A nanobody against a Hyphomicrobiales nucleotidyltransferase domain

The binder covers a surface of helices, strands and loops on a nucleotidyltransferase domain-containing protein from Hyphomicrobiales. The patch mixes exposed hydrophobic side chains, accessible backbone and charged groups, many of them acidic. Every structure and outcome described here comes from computational prediction, and none from experiment.

Target sequence: MIVTVAERKSEEAARRSAAVAAVVAELRDHARRLGGRYILHGSAARGAMRYDSDVDLVLDFPSAAEGEAWRFAEKACHRHRLPCDILPLAMTEGRFRARLEAEGVVLS

Starting nanobody: QVQLQESGGGLVQSGGSLRLSCAASRNISSFKYFGWYRQAPGNQRELVASINYKGKANYVDSVKGRFTISRDIAENTVYLQMNSLNPEDTAVYYCKGLTYEGNDADYYWGKGTQVTVSS

Co-folded model of the target and the binder:
Amino acid sequence: MIVTVAERKSEEAARRSAAVAAVVAELRDHARRLGGRYILHGSAARGAMRYDSDVDLVLDFPSAAEGEAWRFAEKACHRHRLPCDILPLAMTEGRFRARLEAEGVVLS
Amino acid sequence: QVQLQESGGGLVQSGGSLRLSCAASRNISSFKYFGWYRQAPGNQRELVASINYKGKANYVDSVKGRFTISRDIAENTVYLQMNSLNPEDTAVYYCKGLTYEGNDADYYWGKGTQVTVSS
Repeated sequence: MIVTVAERKSEEAARRSAAVAAVVAELRDHARRLGGRYILHGSAARGAMRYDSDVDLVLDFPSAAEGEAWRFAEKACHRHRLPCDILPLAMTEGRFRARLEAEGVVLS
Repeated sequence: QVQLQESGGGLVQSGGSLRLSCAASRNISSFKYFGWYRQAPGNQRELVASINYKGKANYVDSVKGRFTISRDIAENTVYLQMNSLNPEDTAVYYCKGLTYEGNDADYYWGKGTQVTVSS
């Protein structure tokens, strides 16, 4: 059976969508343990994952826990074969920050 | 203690180019993230471009296609190449870096470099 390029892209997009749901569940649980928040944005937050979409995450955690939150999110995404793009809230400013606050999905 | 020092700002005519440099006092491969920010008079400071430890860059819409963030580990420097400059790009430009000591986040700002784009 031959699978076209378009079919492979569609299958990967569906896989990434399902994998995001699993990662989100893990992140919500971990955020509660650490006393902070993961904020999902981009295509994952809109439910519009493509075959090449990253999971875009912002970290809002106490400074002492931020490194652990980062590593946990990386490990969770890696286990599900999802590229991730992680950014601490403190690195966000201006219009990017405002868009994040308006459109981000808090995972807590 | 980590220090970041920006350079490369100056006066340039509209349509011109500048390359900003952010030199770090320690190995930049130990940073999780670098960002370039700008602040025009009377405005809030805004993120312009960022690059993570994997080398992935992100840009705000107003500079996408004109600006490129990059890093050179051998020179221990992060760059912002700014092309097709216009007067709206006039601002003080800052770099910011993030490292972790264990789980603790440490943030470092440069002192800024002025970019002025004349018509």

Numbering is sequential along each chain rather than by an antibody scheme, and residues belong to the binder unless marked as the target's. Initially, CDR1 rests on target Trp70, CDR2 reaches target Glu74 and Asp85, CDR3 follows target Ser63 to Arg71 and touches target Met91, and the framework meets target Met91 to Arg95. Each mutant is compared with its parent, the best design up to that point.

The mutant L98S+D106N is classified as affinity-enhancing by prediction. In CDR3, Leu98 packs against target Pro88, whereas the smaller Ser98 only grazes target Met91. Tyr33 now packs against target Ile86 and Pro88, perhaps using the vacated space, and the Gly102 backbone bonds to target Arg71. Position 106 makes no lasting contact either way, though losing its charge may suit an acidic surface. The two effects cannot be separated, and both mutations carry forward.

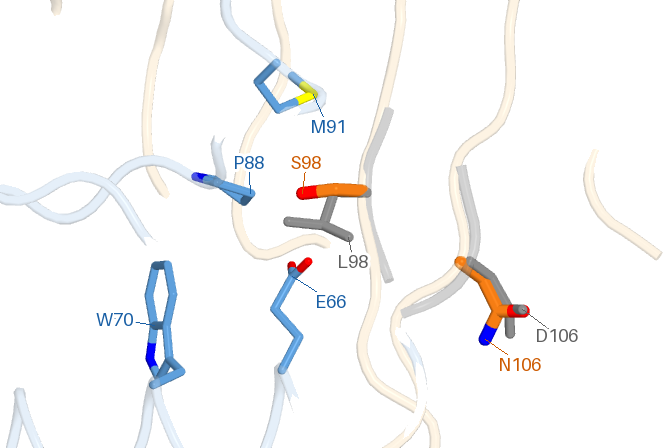
L98S+D106N near target Glu66, Trp70, Pro88 and Met91, with old side chains gray, new ones orange and target residues blue. Each close-up shows one of several predicted models, with close polar atoms joined by dashes; a bond that most other predictions lack is treated as absent in the text.

Carrying Y100D+G102S, the binder is predicted to bind far worse than the parent. Tyr100 in CDR3 hydrogen-bonds to target Glu66 and lies against target Gly67 and Trp70. Aspartate would remove the ring and bring like charges together, while serine could restrict the backbone at Gly102. The mutant has no reliable pose, so these explanations are tentative.

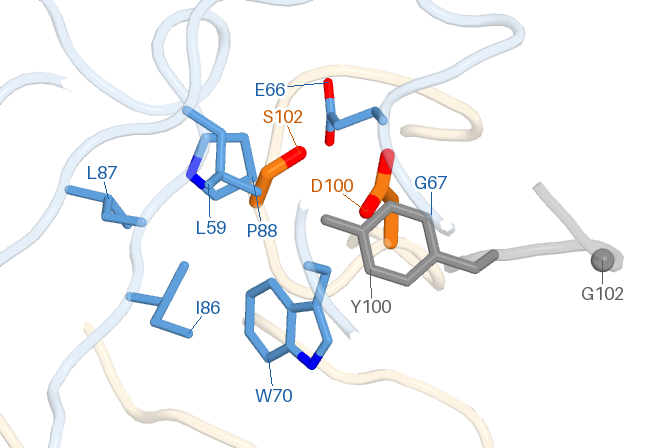
Y100D+G102S overlaid on the parent's pose, near target Glu66, Gly67 and Trp70.

Grafting N106D+Y107V onto the parent greatly loosens its modelled grip. Tyr107 in CDR3 hydrogen-bonds to target Glu66 and covers target Pro88, Ala90 and Met91. Valine has neither the reach nor the hydroxyl, and no dependable pose emerges. Since Asp106 merely restores a starting residue, suspicion falls mainly on position 107.

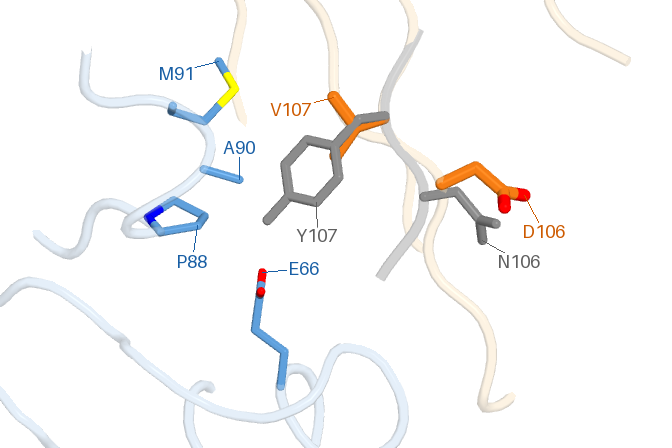
N106D+Y107V overlaid on the parent's pose, beside target Glu66, Pro88, Ala90 and Met91.

For K32H+Y107T, the predicted classification is strongly affinity-reducing. Lys32 in CDR1 leans on target Trp70, but histidine's contacts are unknown because the mutant cannot be placed with confidence. Threonine offers a hydroxyl at 107, probably on too short a side chain to replace the tyrosine.

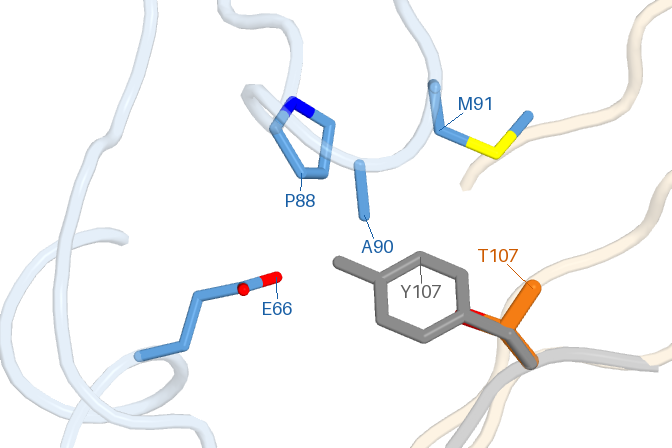
Y107T overlaid on the parent's pose, beside target Glu66, Pro88, Ala90 and Met91.

With Y33F+Y53H, the binder is expected to bind worse than the parent. Phe33 in CDR1 packs broadly, adding target Trp70 and Met91, but lacks the hydroxyl that bonds to the backbone of target Ile86. His53 in CDR2 stays on target Trp70 but loses the tyrosine's hydrogen bond to target Glu74. The Gly102 bond also disappears. Extra packing apparently fails to repay the polar losses, though neither mutation is isolated.

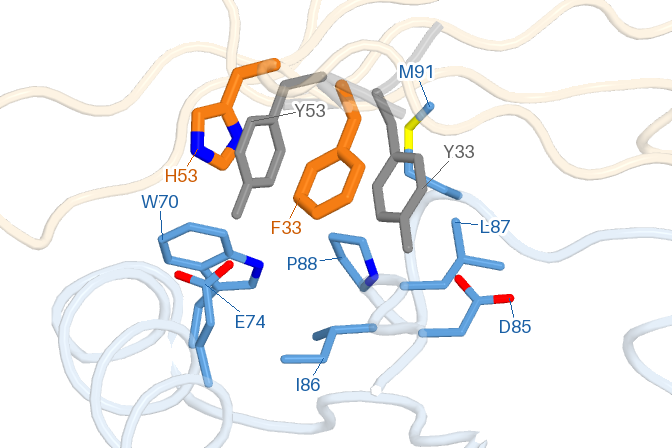
Y33F+Y53H with target Trp70, Glu74, Ile86 and Met91.

Adding N103K+D104S leaves the predicted grip about unchanged. Asn103 in CDR3 hydrogen-bonds to target Arg71 and the backbone of target Glu68; lysine trades these bonds for a salt bridge with that glutamate. Both residues keep the main-chain bonds to target Glu66 and Gly67, which may explain the tolerance. Position 104 only brushes target Ser63 and Ala64 in either form. The parent is retained.

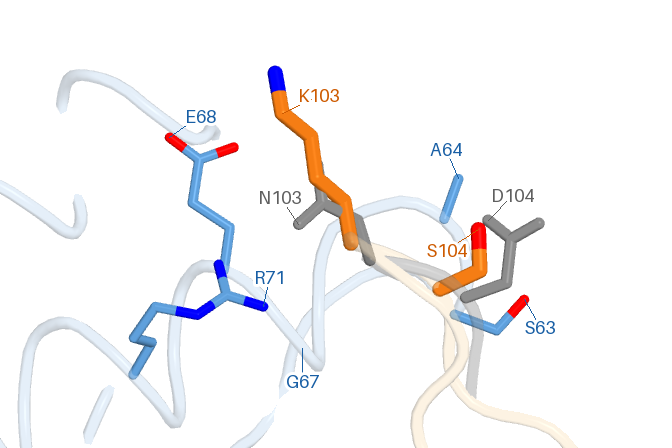
N103K+D104S with target Ser63, Ala64, Gly67, Glu68 and Arg71.

The mutant A105D is classified as strongly affinity-reducing in the prediction. Ala105 in CDR3 pairs its backbone with target Ser63 and nestles against target Glu66. The mutant has no trustworthy pose, plausibly because a larger, negative side chain fits poorly beside that glutamate.

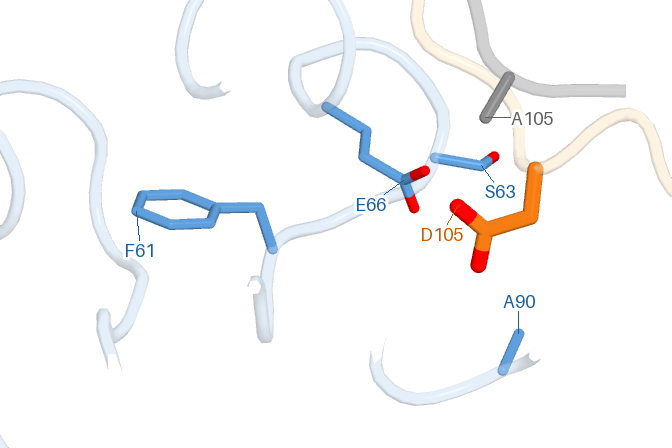
A105D overlaid on the parent's pose, near target Phe61, Ser63, Glu66 and Ala90.

Carrying Y107A, the binder is computed to bind far worse. A methyl group cannot span the distance from target Glu66 to Met91, and again no convincing pose is found. This single mutation isolates the tyrosine's importance and suggests that its loss suffices to explain the valine and threonine mutants too.

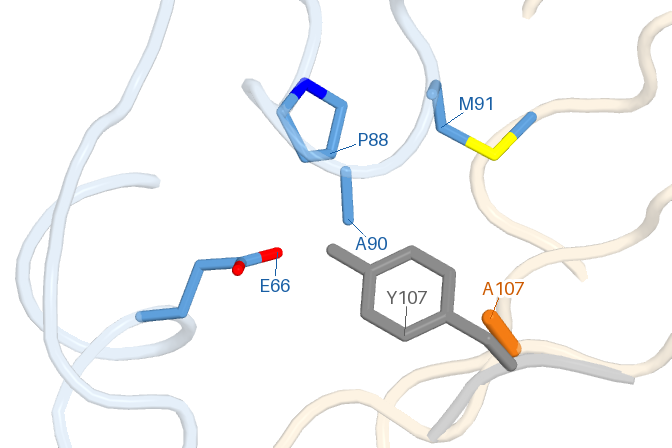
Y107A overlaid on the parent's pose, beside target Glu66, Pro88, Ala90 and Met91.

Introducing K96R loosens the modelled grip. At the base of CDR3, lysine and arginine both hydrogen-bond to the backbone of target Ala90 and pack against target Met91. The contacts do not explain the loss, but keeping the charge is evidently not enough.

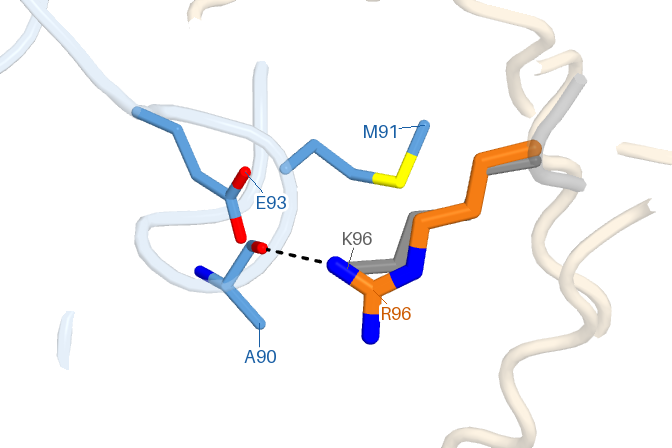
K96R with target Ala90, Met91 and Glu93.

For Y33T+A105I, the predicted classification is strongly affinity-reducing. Thr33 only skims the patch around target Ile86 to Pro88 that tyrosine covers. Ile105 still touches target Glu66 but loses the backbone pairing with target Ser63. Hydrogen bonds from Tyr100, Gly102 and Asn103 also vanish, suggesting that the branched isoleucine displaces CDR3, although threonine may share the responsibility.

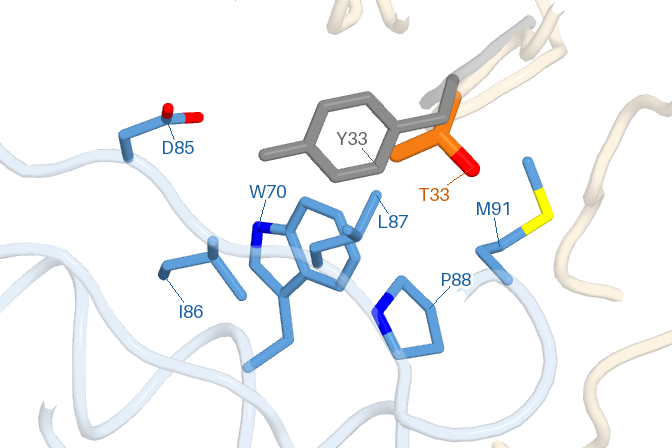
Y33T with target Trp70, Ile86, Leu87, Pro88 and Met91.

With K32M, the binder is predicted to bind better than the parent. Both side chains pack against target Trp70, but uncharged methionine is plausibly the better partner for an indole ring. Nearby, Asn52 gains a hydrogen bond to target Asp85 and Tyr53 one to target Trp70, while Tyr33 releases target Ile86. The benefit belongs to this one mutation, and the mutant becomes the parent.

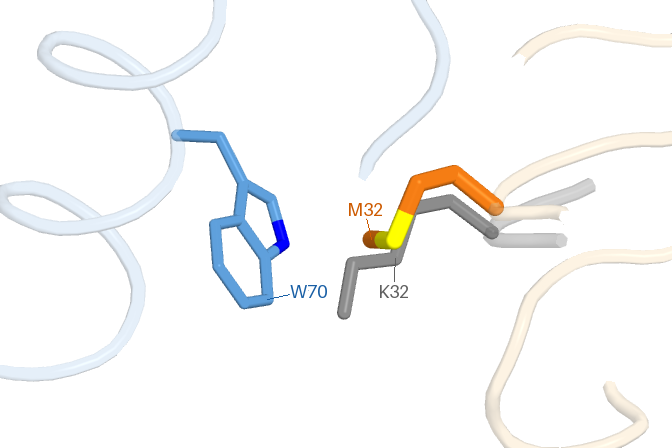
K32M beside target Trp70.

Grafting M32Y+N103D onto this parent loosens its predicted grip. Tyr32 still lies on target Trp70. Asp103 keeps its backbone bonds and forms a salt bridge with target Arg71, but also sits close to the like charge of target Glu68. In CDR2, Asn52, Tyr53 and Lys54 lose hydrogen bonds to target Asp85, Trp70 and Cys84, respectively. Either the bulkier ring or the repulsion could be responsible.

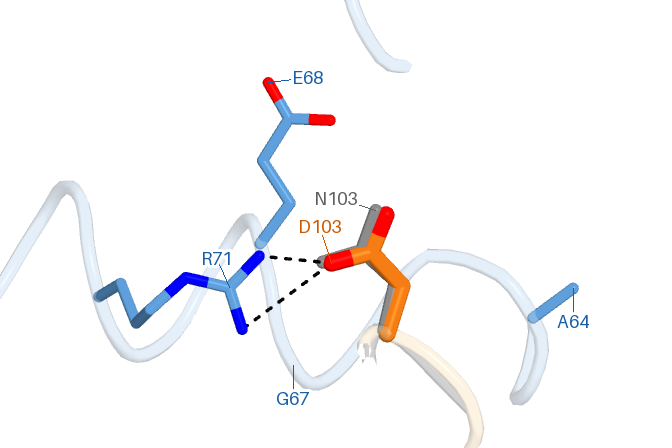
N103D with target Ala64, Gly67, Glu68 and Arg71.

The mutant Y33G is classified as affinity-reducing by prediction. Tyr33 in this parent packs against target Leu87, Pro88 and Met91, whereas glycine makes no lasting contact. The same CDR2 hydrogen bonds disappear. Removing the side chain probably leaves hydrophobic surface uncovered and may make the backbone more flexible.

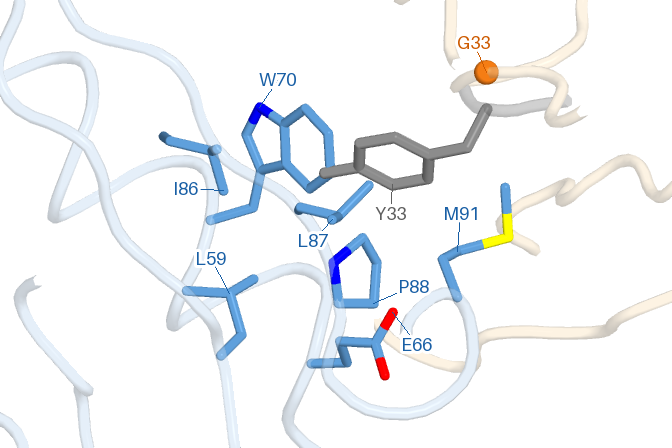
Y33G with target Trp70, Leu87, Pro88 and Met91.

Carrying Y100E, the binder is expected to bind far worse. Glutamate finds a salt bridge with target Arg71, but gives up the hydrogen bond to target Glu66 and the packing on target Glu66, Gly67 and Trp70. Together with the earlier aspartate mutant, this suggests that an acid is a poor substitute for the ring, even when its charge finds a partner.

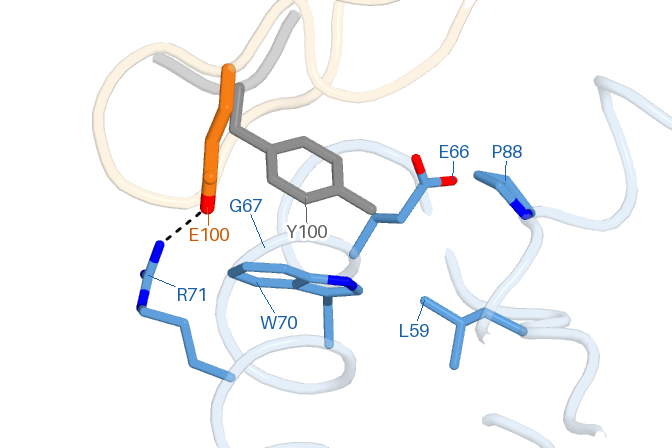
Y100E with target Glu66, Gly67, Trp70 and Arg71.

Adding S50D+Y53F greatly loosens the computed grip. Ser50 in CDR2 lies at the edge of target Leu87, where aspartate would put a charge beside a hydrophobic group. Phenylalanine keeps the ring of Tyr53 but cannot make its hydrogen bonds to target Trp70 and Glu74. With no reliable pose, either explanation remains possible.

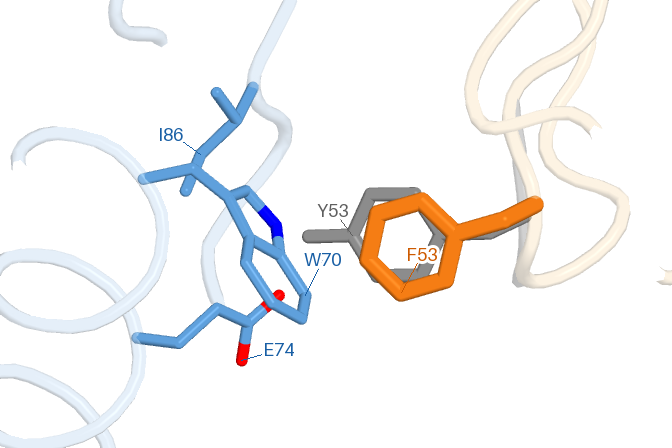
Y53F overlaid on the parent's pose, near target Trp70, Glu74 and Ile86.

For N52Y+Y53W, the predicted classification is strongly affinity-reducing. Two larger aromatic side chains replace the CDR2 residues that hydrogen-bond to target Asp85, Trp70 and Glu74. Crowding and lost polar partners are reasonable guesses, but the mutant's placement is too uncertain to tell.

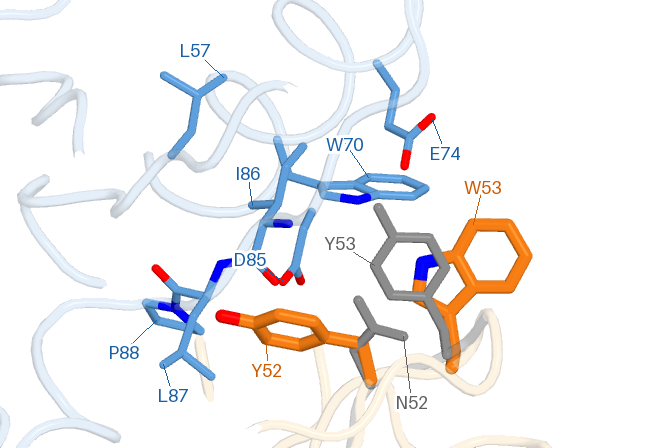
N52Y+Y53W overlaid on the parent's pose, near target Trp70, Glu74 and Asp85.

With Y33V+G55D, the binder is predicted to bind better than the parent. Val33 packs against target Trp70 and Met91, leaving the tyrosine's contacts with target Leu87 and Pro88. Position 55 in CDR2 has no lasting contact before or after. A compact hydrophobic group may fit well here, providing packing that glycine and the more polar threonine do not. The CDR2 bonds lost with Y33G are lost here too, so they seem dispensable. Neither mutation can take sole credit, and both carry forward.

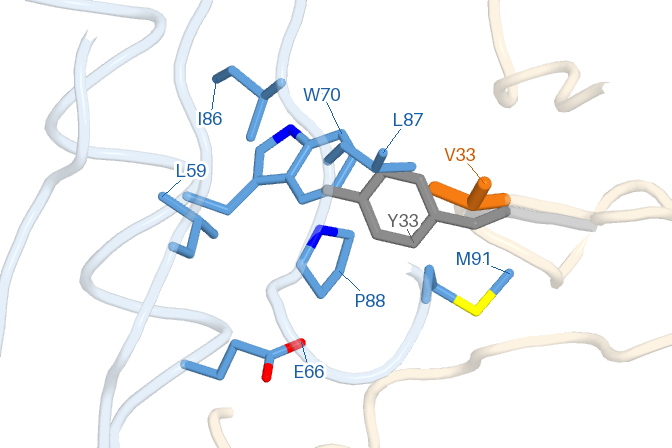
Y33V with target Trp70, Leu87, Pro88 and Met91.

Grafting M32K+V33Y onto the parent greatly loosens its modelled grip. Lys32 stays on target Trp70. Tyr33 hydrogen-bonds to that tryptophan and the backbone of target Ile86, and packs along target Ile86 to Pro88 instead of Met91. Tyr53 loses its packing on target Glu74, and Asn103 its bond to the backbone of target Glu68. Restoring the original CDR1 pair while keeping Asp55 shows that methionine and valine matter as a pair, even though tyrosine touches more of the target.

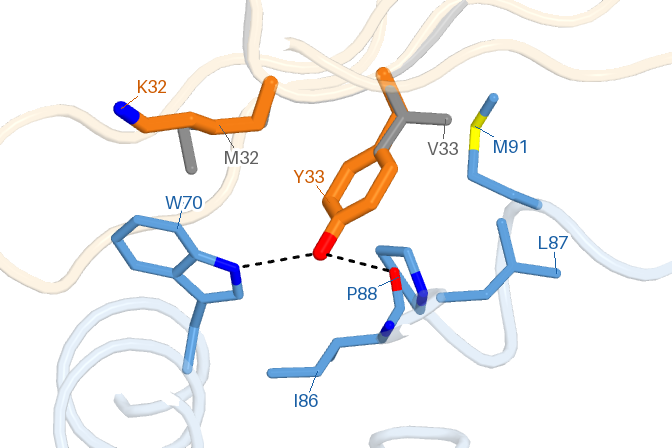
M32K+V33Y with target Trp70, Ile86, Leu87, Pro88 and Met91.

The best design overall carries K32M+Y33V+G55D+L98S+D106N. It is predicted to bind far better than the starting nanobody, and its interface is modelled with confidence.

Final sequence: QVQLQESGGGLVQSGGSLRLSCAASRNISSFMVFGWYRQAPGNQRELVASINYKDKANYVDSVKGRFTISRDIAENTVYLQMNSLNPEDTAVYYCKGSTYEGNDANYYWGKGTQVTVSS

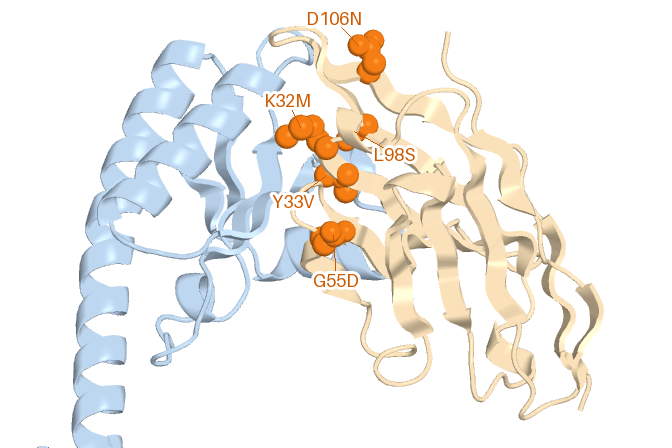
The final complex, with the target pale blue, the binder pale orange and side chains that differ from the start shown as orange spheres.

The predictions favor a binder that covers target Trp70 and Met91 with well-fitting hydrophobic groups, here Met32 and Val33. They favor tyrosine at 100 and 107, each combining a packing ring with a hydrogen bond to target Glu66. Small Ala105 suits the close backbone pairing with target Ser63, position 103 holds target Glu66 and Gly67 through its main chain, and lysine is preferred to arginine at 96. Tyr53, bonded to target Glu74, is worth keeping, although it is only ever replaced alongside another mutation.

Around this core, the final model pairs opposite charges: Lys54 with target Glu74, Lys56 with target Asp54 and Asp85, and framework Arg45, Glu46 and Asp61 with target Glu93, Arg95 and Arg99, respectively. These positions are not varied, so their importance is untested. The predictions argue against acids at 100 or 105, short side chains at 107, glycine at 33 and, less certainly, added bulk at 52, 53 or 105. On this surface, a new salt bridge or hydrogen bond is not expected to be worth the loss of well-placed packing.